Target, the GlcA/glcB genes antiterminator from *Staphylococcus carnosus*: MSNYVIEKTLNNNVIICTDENQHHEVVLIGKGIGFNKKKGMELSDSVMIDKVYKLEQKKDQDHYKALVEIADDNVLQTIIEAMDIITHADRTVVDKDLMVALTDHILFAYKRIKQHQFIKNPFLIETKQLYSESYQIAVSVIEHLNKLLDIEFPEDEIGFIALHIASSKDDLSLHEVRLTNEIINKSILIMEHDLKYKIDTNSIQYQRFIRHIQFLIRRLQKGEIIQVNDEFGNMLKAHYPLCYNIAVKIIKMMQQHLDVEVYEAELIYLTLHINHFTQQNEKNTNV

Starting binder, a 65-residue minibinder: MVEKFLKFMEDNGVDIESFKNFTDEELFERLESLYLFFLFYSGLTDDNVDEDVEEAKEYIRRKLS

Structure prediction before any mutation:
């Protein structure tokens, strides 16, 4: 049975209650849930509750109070529905910290769009390629928002939503995801400069290559060491001098960003991946 | 080609059991790196790298299941 006692009505769809059974405060969200409700009333068992958020700290309550001050009932309801899209698309992405962070981001993005302030996502391409499942969830979220709020979120904002989802899904901090994307972007710039052509970021060859960089970074951050005979490094330098030099530049850049030492085996593998990438691009370019 | 690659891994002491908890993406990336090294070491070429790496991945999954 429901034992919610109303503490404060924030708007027609959002109320703060005390859960008398569990002795904590909750935010209840539901269409019309706050209509004609006053402090001290018990919430009827017949009321449809869409979401329940436990308030563990004062800042949680202040967060939701701030949301209702700058969002009307329709905007808040639409954002809540967007959170459900994420949960239904991937049940492993159910995290209170994600819900708070993403709700904030969407609201601020909505405010930016209403003020004609558009921001650039410098890692949009890498996010689309490395976190494609999270990106598709973010597309569904944005389609829902655009439809119901009669606005058009730019693709850059889809990328930011995808980053939040990917961070939660991969058990990584947002900082680690952004650092990975930065290293990949710089690696591509090094390759384009030394190879003297623009890399097609829509190709399967590109996707495979940046995936290798992603996992290389993860191994380095975990402290994994792969040992290999030094002789193979000299053989690769002799056989693939351009690819080897590119790999060295990328490794030096990685060592600076990650503050780690990268061992010979990873240089060998990276050289081979660059060579494989260039051979596939030569076939595409010359044919 | 996959049979030669699998023997290469065995002959060089690659610990297949260490792959048990890899995701499909992690396993593919690790095998792709090893496969490219195998081709270089053996002096071989292959126009079907992705397909052959995928086949090797499926074999290892069955062996570890």
């Amino acid at each position: 049975m429901s034992n919610y006692v109303i503490e404060k009505t924030l708007n027609n769809n959002v109320i703060i209650c005390t859960d008398e059974n569990q002795h904590h405060e909750v935010v209840l969200i539901g269409k019309g849930i706050g209509f004609n409700k006053k402090k001290g009333m018990e919430l009827s068992d017949s009321v449809m509750i869409d979401k329940v958020y436990k308030l563990e700290q004062k800042k949680d309550q202040d967060h939701y109070k701030a949301l209702v001050e700058i969002a009307d009932d329709n905007v808040l309801q639409t954002i809540i529905e967007a959170m459900d899209i994420i949960t239904h698309a991937d049940r492993t992405v159910v995290d209170k910290d994600l819900m708070v962070a993403l709700t904030d981001h969407i609201l601020f993005a909505y405010k930016r769009i209403k003020q004609h302030q558009f921001i650039k996502n410098p890692f949009l391409i890498e996010t689309k390629q490395l976190y494609s499942e999270s990106y598709q969830i973010a597309v569904s979220v944005i389609e829902h928002l655009n439809k119901l709020l009669d606005i058009e979120f730019p693709e850059d904002e889809i990328g930011f939503i995808a980053l939040h989802i990917a961070s939660s899904k991969d058990d990584l901090s947002l900082h680690e995801v952004r650092l990975t994307n930065e290293i990949i972007n710089k690696s591509i710039l090094i390759m384009e400069h030394d190879l003297k052509y623009k890399i097609d970021t829509n190709s399967i060859q590109y996707q495979r290559f940046i995936r290798h960089i992603q996992f290389l970074i993860r191994r380095l951050q975990k402290g994994e060491i792969i040992q290999v005979n030094d002789e193979f490094g000299n053989m690769l330098k002799a056989h693939y001098p351009l690819c080897y030099n590119i790999a060295v530049k990328i490794i030096k850049m990685m060592q600076q960003h990650l503050d780690v030492e990268v061992y010979e085996a990873e240089l060998i593998y990276l050289t081979l991946h660059i060579n494989h990438f260039t051979q596939q691009n030569e076939k595409n370019t010359n044919v | 080609m996959v049979e030669k690659f699998l023997k290469f891994m065995e002959d060089n002491g690659v610990d297949i059991e260490s792959f048990k908890n890899f995701t499909d993406e992690e396993l593919f990336e690790r095998l792709e790196s090893l496969y490219l090294f195998f081709l270089f070491y053996s002096g071989l070429t292959d126009d079907n790298v992705d397909e052959d790496v995928e086949e090797a991945k499926e074999y290892i999954r069955r062996k570890l299941s």

Antiterminators of this kind bind RNA and let transcription run past a stop signal. The site used here is mostly helical. One part is greasy, with the target's Phe232, Met235, Leu236, Ile268, Tyr269 and Leu272. Around it sit several histidines (His212, His239, His273 and His276) and a group of positively charged residues that includes Arg208, Arg211 and Arg219.

The binder meets this surface mainly with its third helix. In the starting design, Leu36, Phe37 and Phe40 cover the greasy part, while Glu25, Glu26 and Glu29 lie toward the arginines and Phe215. Asp47, in a loop, and Val49 and Asp50, in helix 4, add contacts at the edge. Structures and binding effects alike are computed estimates, and only experiments could confirm them.

Each round changes the current lead, meaning the best design so far.

## Round 1: L36N

Leu36 sits in helix 3 of the binder, where its side chain rests against the target's Leu272, His273 and His276. The mutation L36N puts a polar amide in place of that greasy side chain.

Predicted binding is much weaker, so the starting design remains the current lead. The model finds no reliable placement for Asn36, which leaves no new contacts to read. A likely reason is that a polar group is a poor partner for Leu272.

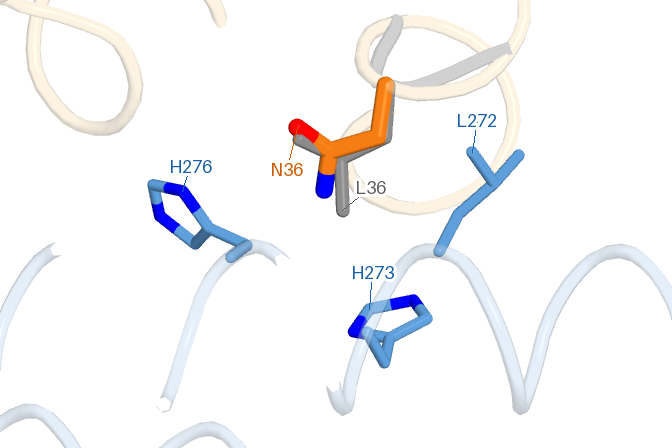
L36N laid onto the earlier design's pose, with the old side chain in gray, the new one in orange and the target's Leu272, His273 and His276 in blue. Only one of the repeated predictions is pictured each time, with dashes for its possible hydrogen bonds; a bond that most other predictions lack is treated as absent in the text.

## Round 2: L36H

The same leucine, touching the same three target residues, now becomes histidine. L36H brings in a ring that is larger than asparagine's side chain but still polar.

The change is expected to hurt badly, and the current lead stays as it was. Again the model can't settle on how the variant sits. Polarity beside Leu272 may be the trouble here too, now with a histidine facing two of the target's own.

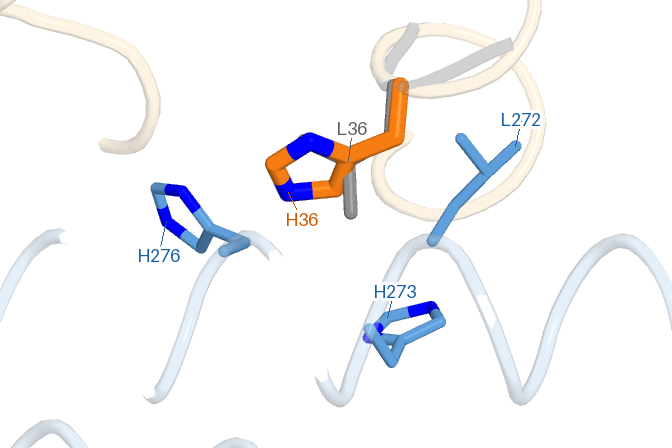
L36H laid onto the earlier design's pose, beside the target's Leu272, His273 and His276.

## Round 3: E29W

Glu29, also in helix 3, does several jobs at once. It hydrogen-bonds to the target's His212, lies against His212 and Phe215, and forms a salt bridge with Arg219. E29W swaps this acid for a large aromatic side chain.

This mutation is predicted to weaken binding severely, and the lead is unchanged. No trustworthy pose emerges for Trp29. Tryptophan carries no negative charge to offer the nearby arginines, which probably counts against it.

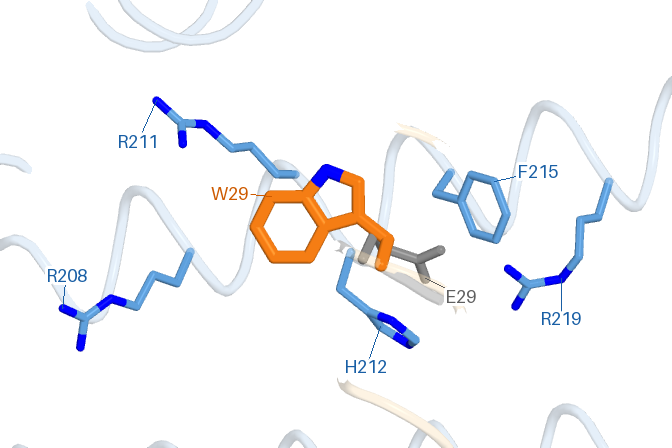
E29W with the target's Arg208, Arg211, His212, Phe215 and Arg219.

## Round 4: L36Y

Back at position 36, leucine's contacts with Leu272, His273 and His276 are at stake once more. L36Y introduces an aromatic ring with a hydroxyl group.

Predicted binding is weaker, and the current lead holds. Tyr36 does keep all three of leucine's contacts and adds a hydrogen bond to His276. Elsewhere, though, the binder's Phe37 loses its contacts with the target's Ile268 and Tyr269. Perhaps the bulkier ring disturbs its neighbor, so that the extra hydrogen bond doesn't pay for what is lost.

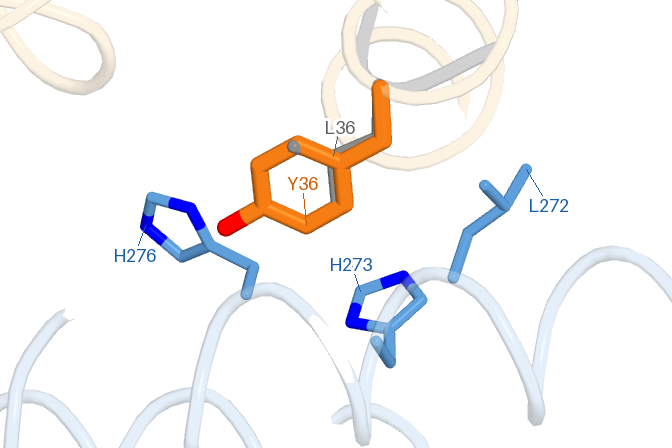
L36Y beside the target's Leu272, His273 and His276.

## Round 5: S33W

Ser33 is a small residue one helical turn before Phe37. It touches the target's Tyr269 and hydrogen-bonds to His273. S33W replaces it with the largest of the standard side chains.

The complex is predicted to be strongly destabilized, so the lead carries on unchanged. The model gives no dependable position for Trp33. Size is the natural suspect, since a spot that holds serine may not have room for tryptophan.

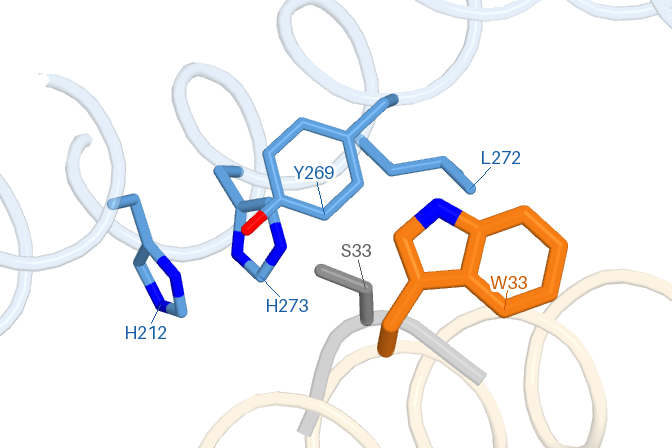
S33W with the target's His212, Tyr269, Leu272 and His273.

## Round 6: E29F

Glu29 still has its hydrogen bond to His212, its salt bridge with Arg219 and its contacts with His212 and Phe215. E29F trades them for a nonpolar ring, smaller than tryptophan's.

The mutation is expected to reduce affinity, and the current lead stays in place. Phe29 rests on the target's Phe215, Arg208 and Arg211, but the hydrogen bond and the salt bridge are both gone. As with tryptophan, the missing negative charge is a plausible cause.

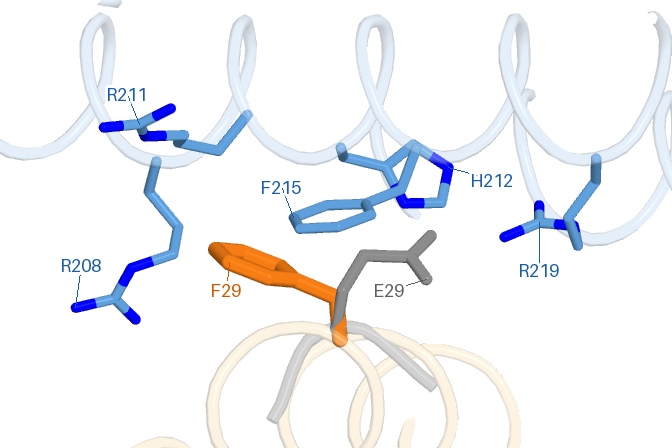
E29F among the target's Arg208, Arg211, His212, Phe215 and Arg219.

## Round 7: Y41V

Tyr41 lies near the end of helix 3, against the target's Phe232. Y41V removes both the ring and the hydroxyl, leaving a compact nonpolar side chain.

This one is predicted to strengthen binding, and the design with Val41 becomes the current lead. Val41 still touches Phe232, so the list of contacts doesn't explain the gain. One possibility is that a smaller, fully nonpolar side chain simply suits this neighbor better.

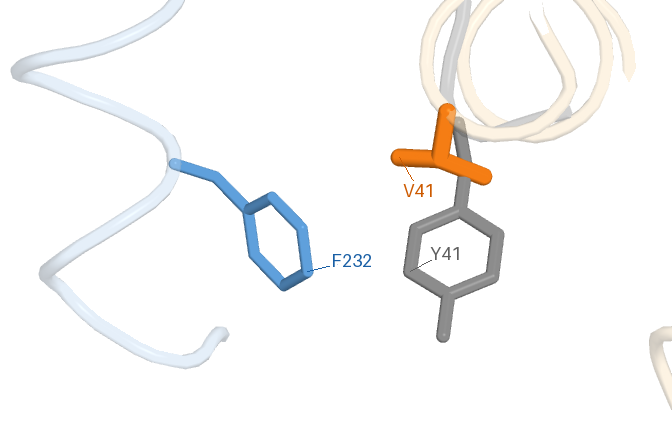
Y41V against the target's Phe232.

## Round 8: N12Q/E29D

Two mutations arrive together. Asn12, in helix 1, has no steady contact with the target, and N12Q lengthens it slightly. Glu29 has the contacts already described, and E29D shortens it while keeping its negative charge.

Predicted binding is stronger, and the double mutant is the new current lead. Asp29 keeps the hydrogen bond to His212 and the contacts with His212 and Phe215, though the salt bridge with Arg219 disappears. Gln12 still makes no steady contact. Keeping an acid near the arginines may help Asp29 fit in, but the two mutations were not separated, so neither can claim the gain.

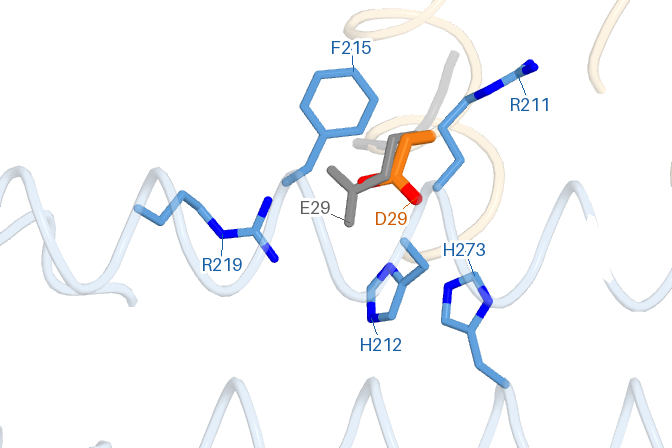
E29D with the target's Arg211, His212, Phe215, Arg219 and His273.

## Round 9: R30K

Arg30 follows Asp29 in helix 3. In the starting design it formed a salt bridge with the target's Glu224 while lying close to the like-charged Arg219. In the current lead it has no steady contact. R30K keeps the positive charge but changes the group that carries it.

The mutation is predicted to weaken binding by a wide margin, and the lead stays put. Lys30 has no clear placement in the model. With charge conserved and no steady contact to lose, the reason remains open.

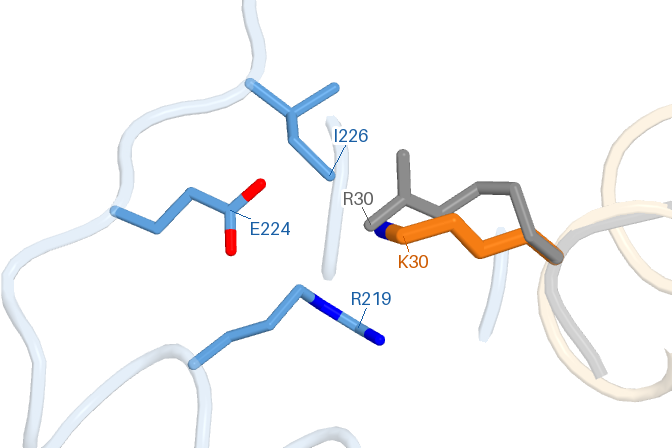
R30K laid onto the earlier design's pose, near the target's Arg219, Glu224 and Ile226.

## Round 10: R30Q

Arg30, still without a steady partner on the target, is now replaced by a neutral side chain. R30Q keeps some polarity and drops the charge.

Here too the change is expected to hurt a great deal, and the current lead survives. Gln30 has no steady contact either, so before and after look alike on that count. The contacts do not explain the loss.

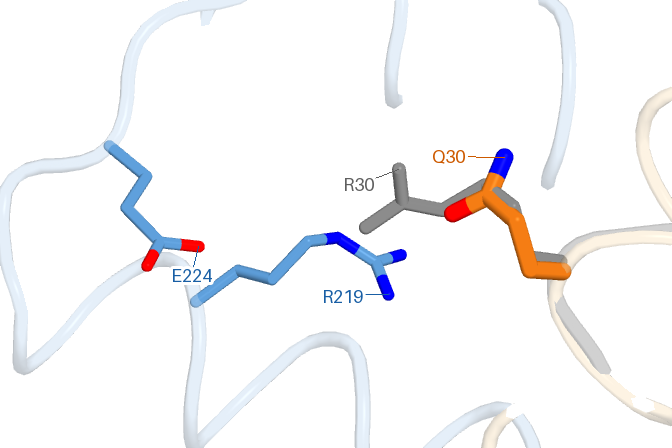
R30Q near the target's Arg219 and Glu224.

## Round 11: V49P

Val49 is in helix 4, where it touches the target's His276. V49P substitutes another nonpolar side chain, this time one whose ring ties back to the backbone.

Predicted affinity barely moves, and the current lead is retained. Pro49 keeps the contact with His276, which may be why so little changes. The model does lose the salt bridge between the binder's Asp47 and the target's Lys283, with no visible penalty overall.

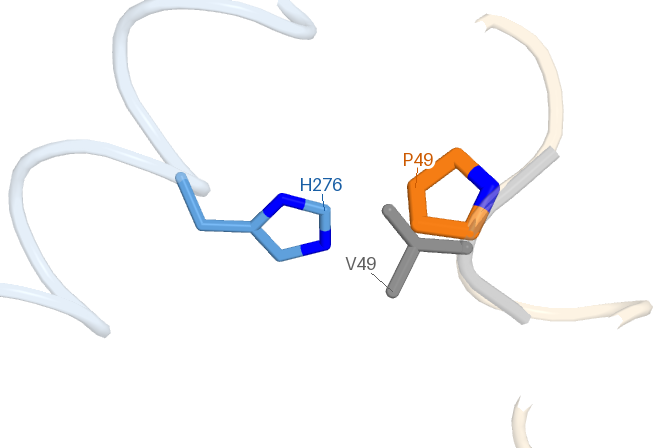
V49P beside the target's His276.

## Round 12: S33Y

Ser33 returns, with its contact to Tyr269 and its hydrogen bond to His273. S33Y is a large change in size, although tyrosine, like serine, carries a hydroxyl.

The complex is predicted to be far less stable, and the lead does not change. The model cannot place Tyr33 with any assurance. Having a hydroxyl is evidently not enough in this model, and bulk is again the likely problem.

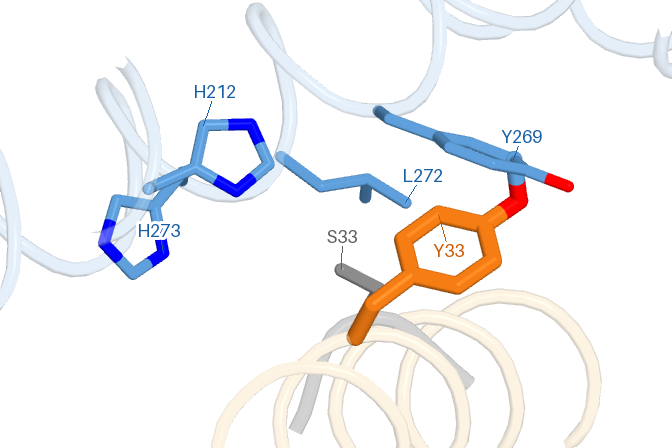
S33Y with the target's His212, Tyr269, Leu272 and His273.

## Round 13: F37L

Phe37 reaches into the greasy part of the site, touching the target's Phe232, Ile268, Tyr269 and Leu272. F37L keeps the side chain nonpolar but makes it smaller and removes the ring.

The mutation is expected to enhance affinity, and the Leu37 design takes over as the current lead. Leu37 holds on to Phe232, Tyr269 and Leu272 and gives up Ile268. Meanwhile the binder's Arg30 gains a contact with the target's Ile226. Leucine's smaller size may suit this surface, though the contacts alone don't prove it.

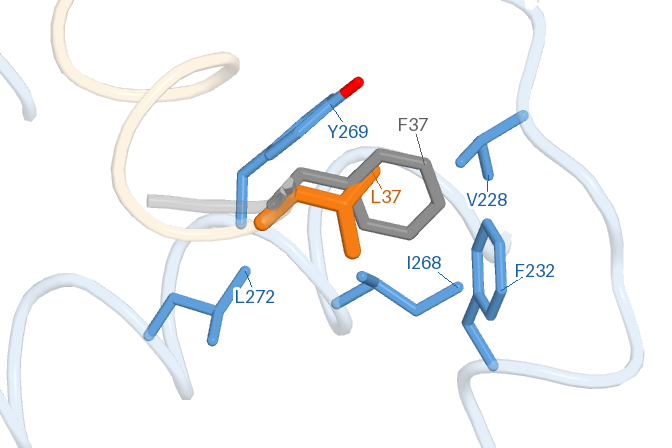
F37L with the target's Val228, Phe232, Ile268, Tyr269 and Leu272.

## Round 14: S33Q

At position 33, the serine still touches Tyr269 and hydrogen-bonds to His273. S33Q stays polar and uncharged but is considerably longer.

Predicted binding is much weaker, so the current lead stands. Gln33 keeps Tyr269 and picks up His212, yet the hydrogen bond to His273 is lost. That loss, along with the added length, may account for the drop.

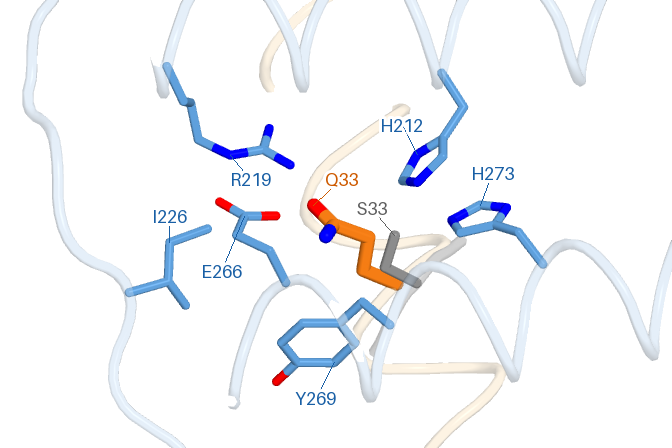
S33Q with the target's His212, Arg219, Ile226, Glu266, Tyr269 and His273.

## Round 15: S33I

The last mutation also falls on Ser33 and its contacts with Tyr269 and His273. S33I is branched and nonpolar, with nothing to offer a hydrogen bond.

It is predicted to destabilize the complex, and the current lead is kept. Ile33 touches His212, Tyr269 and His273, but without the hydrogen bond. Three contacts from neighbors vanish as well: Arg30 with Ile226, and both Glu32 and Leu36 with His273. A bulkier, nonpolar side chain seems a poor trade for serine here.

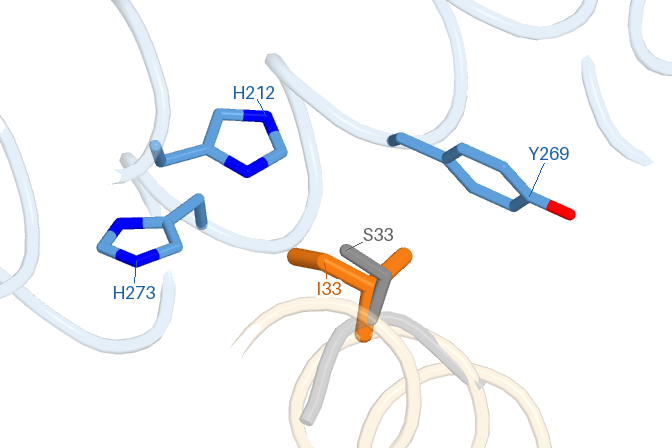
S33I with the target's His212, Tyr269 and His273.

## The final design

The best design overall is the one from Round 13, which combines Y41V, N12Q/E29D and F37L. It is predicted to bind much more strongly than the starting design.

Final binder: MVEKFLKFMEDQGVDIESFKNFTDEELFDRLESLYLLFLFVSGLTDDNVDEDVEEAKEYIRRKLS

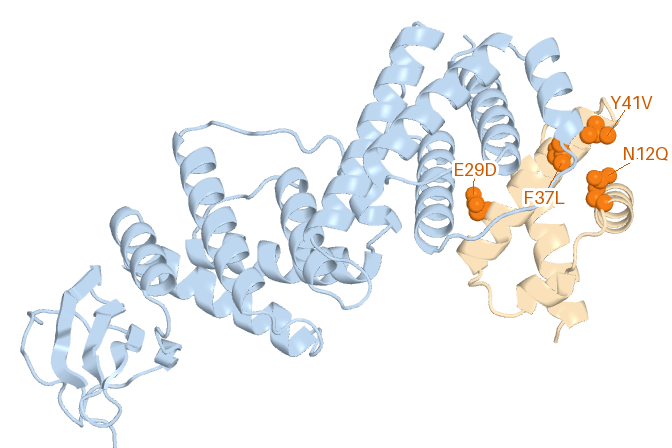
The whole final complex, with the target in pale blue, the binder in pale orange and the side chains that differ from the start as orange spheres.

## What this target wants from a binder

The predictions favor a third helix that is greasy on the side facing Phe232, Tyr269 and Leu272, and acidic where it nears the target's arginines. Position 36 wants leucine: asparagine, histidine and tyrosine all do worse, even when tyrosine keeps every contact. At 37 and 41, compact nonpolar side chains, leucine and valine, are favored over the original aromatics.

Position 33 wants to stay small and able to hydrogen-bond to His273. Every replacement tried there is larger, and every one is predicted to hurt. Position 29 wants an acid, since phenylalanine and tryptophan both fare worse. Aspartate looks acceptable, but its advantage over glutamate is uncertain because it came with N12Q.

Arginine is worth keeping at position 30, even though its contacts don't show why. Position 49 appears more forgiving, with valine and proline about equal. Phe40 touches more target residues than any other side chain in the final design, but it was never varied, so its importance is only suggested. The things to avoid are bulk at 33, polar groups at 36 and the loss of negative charge at 29.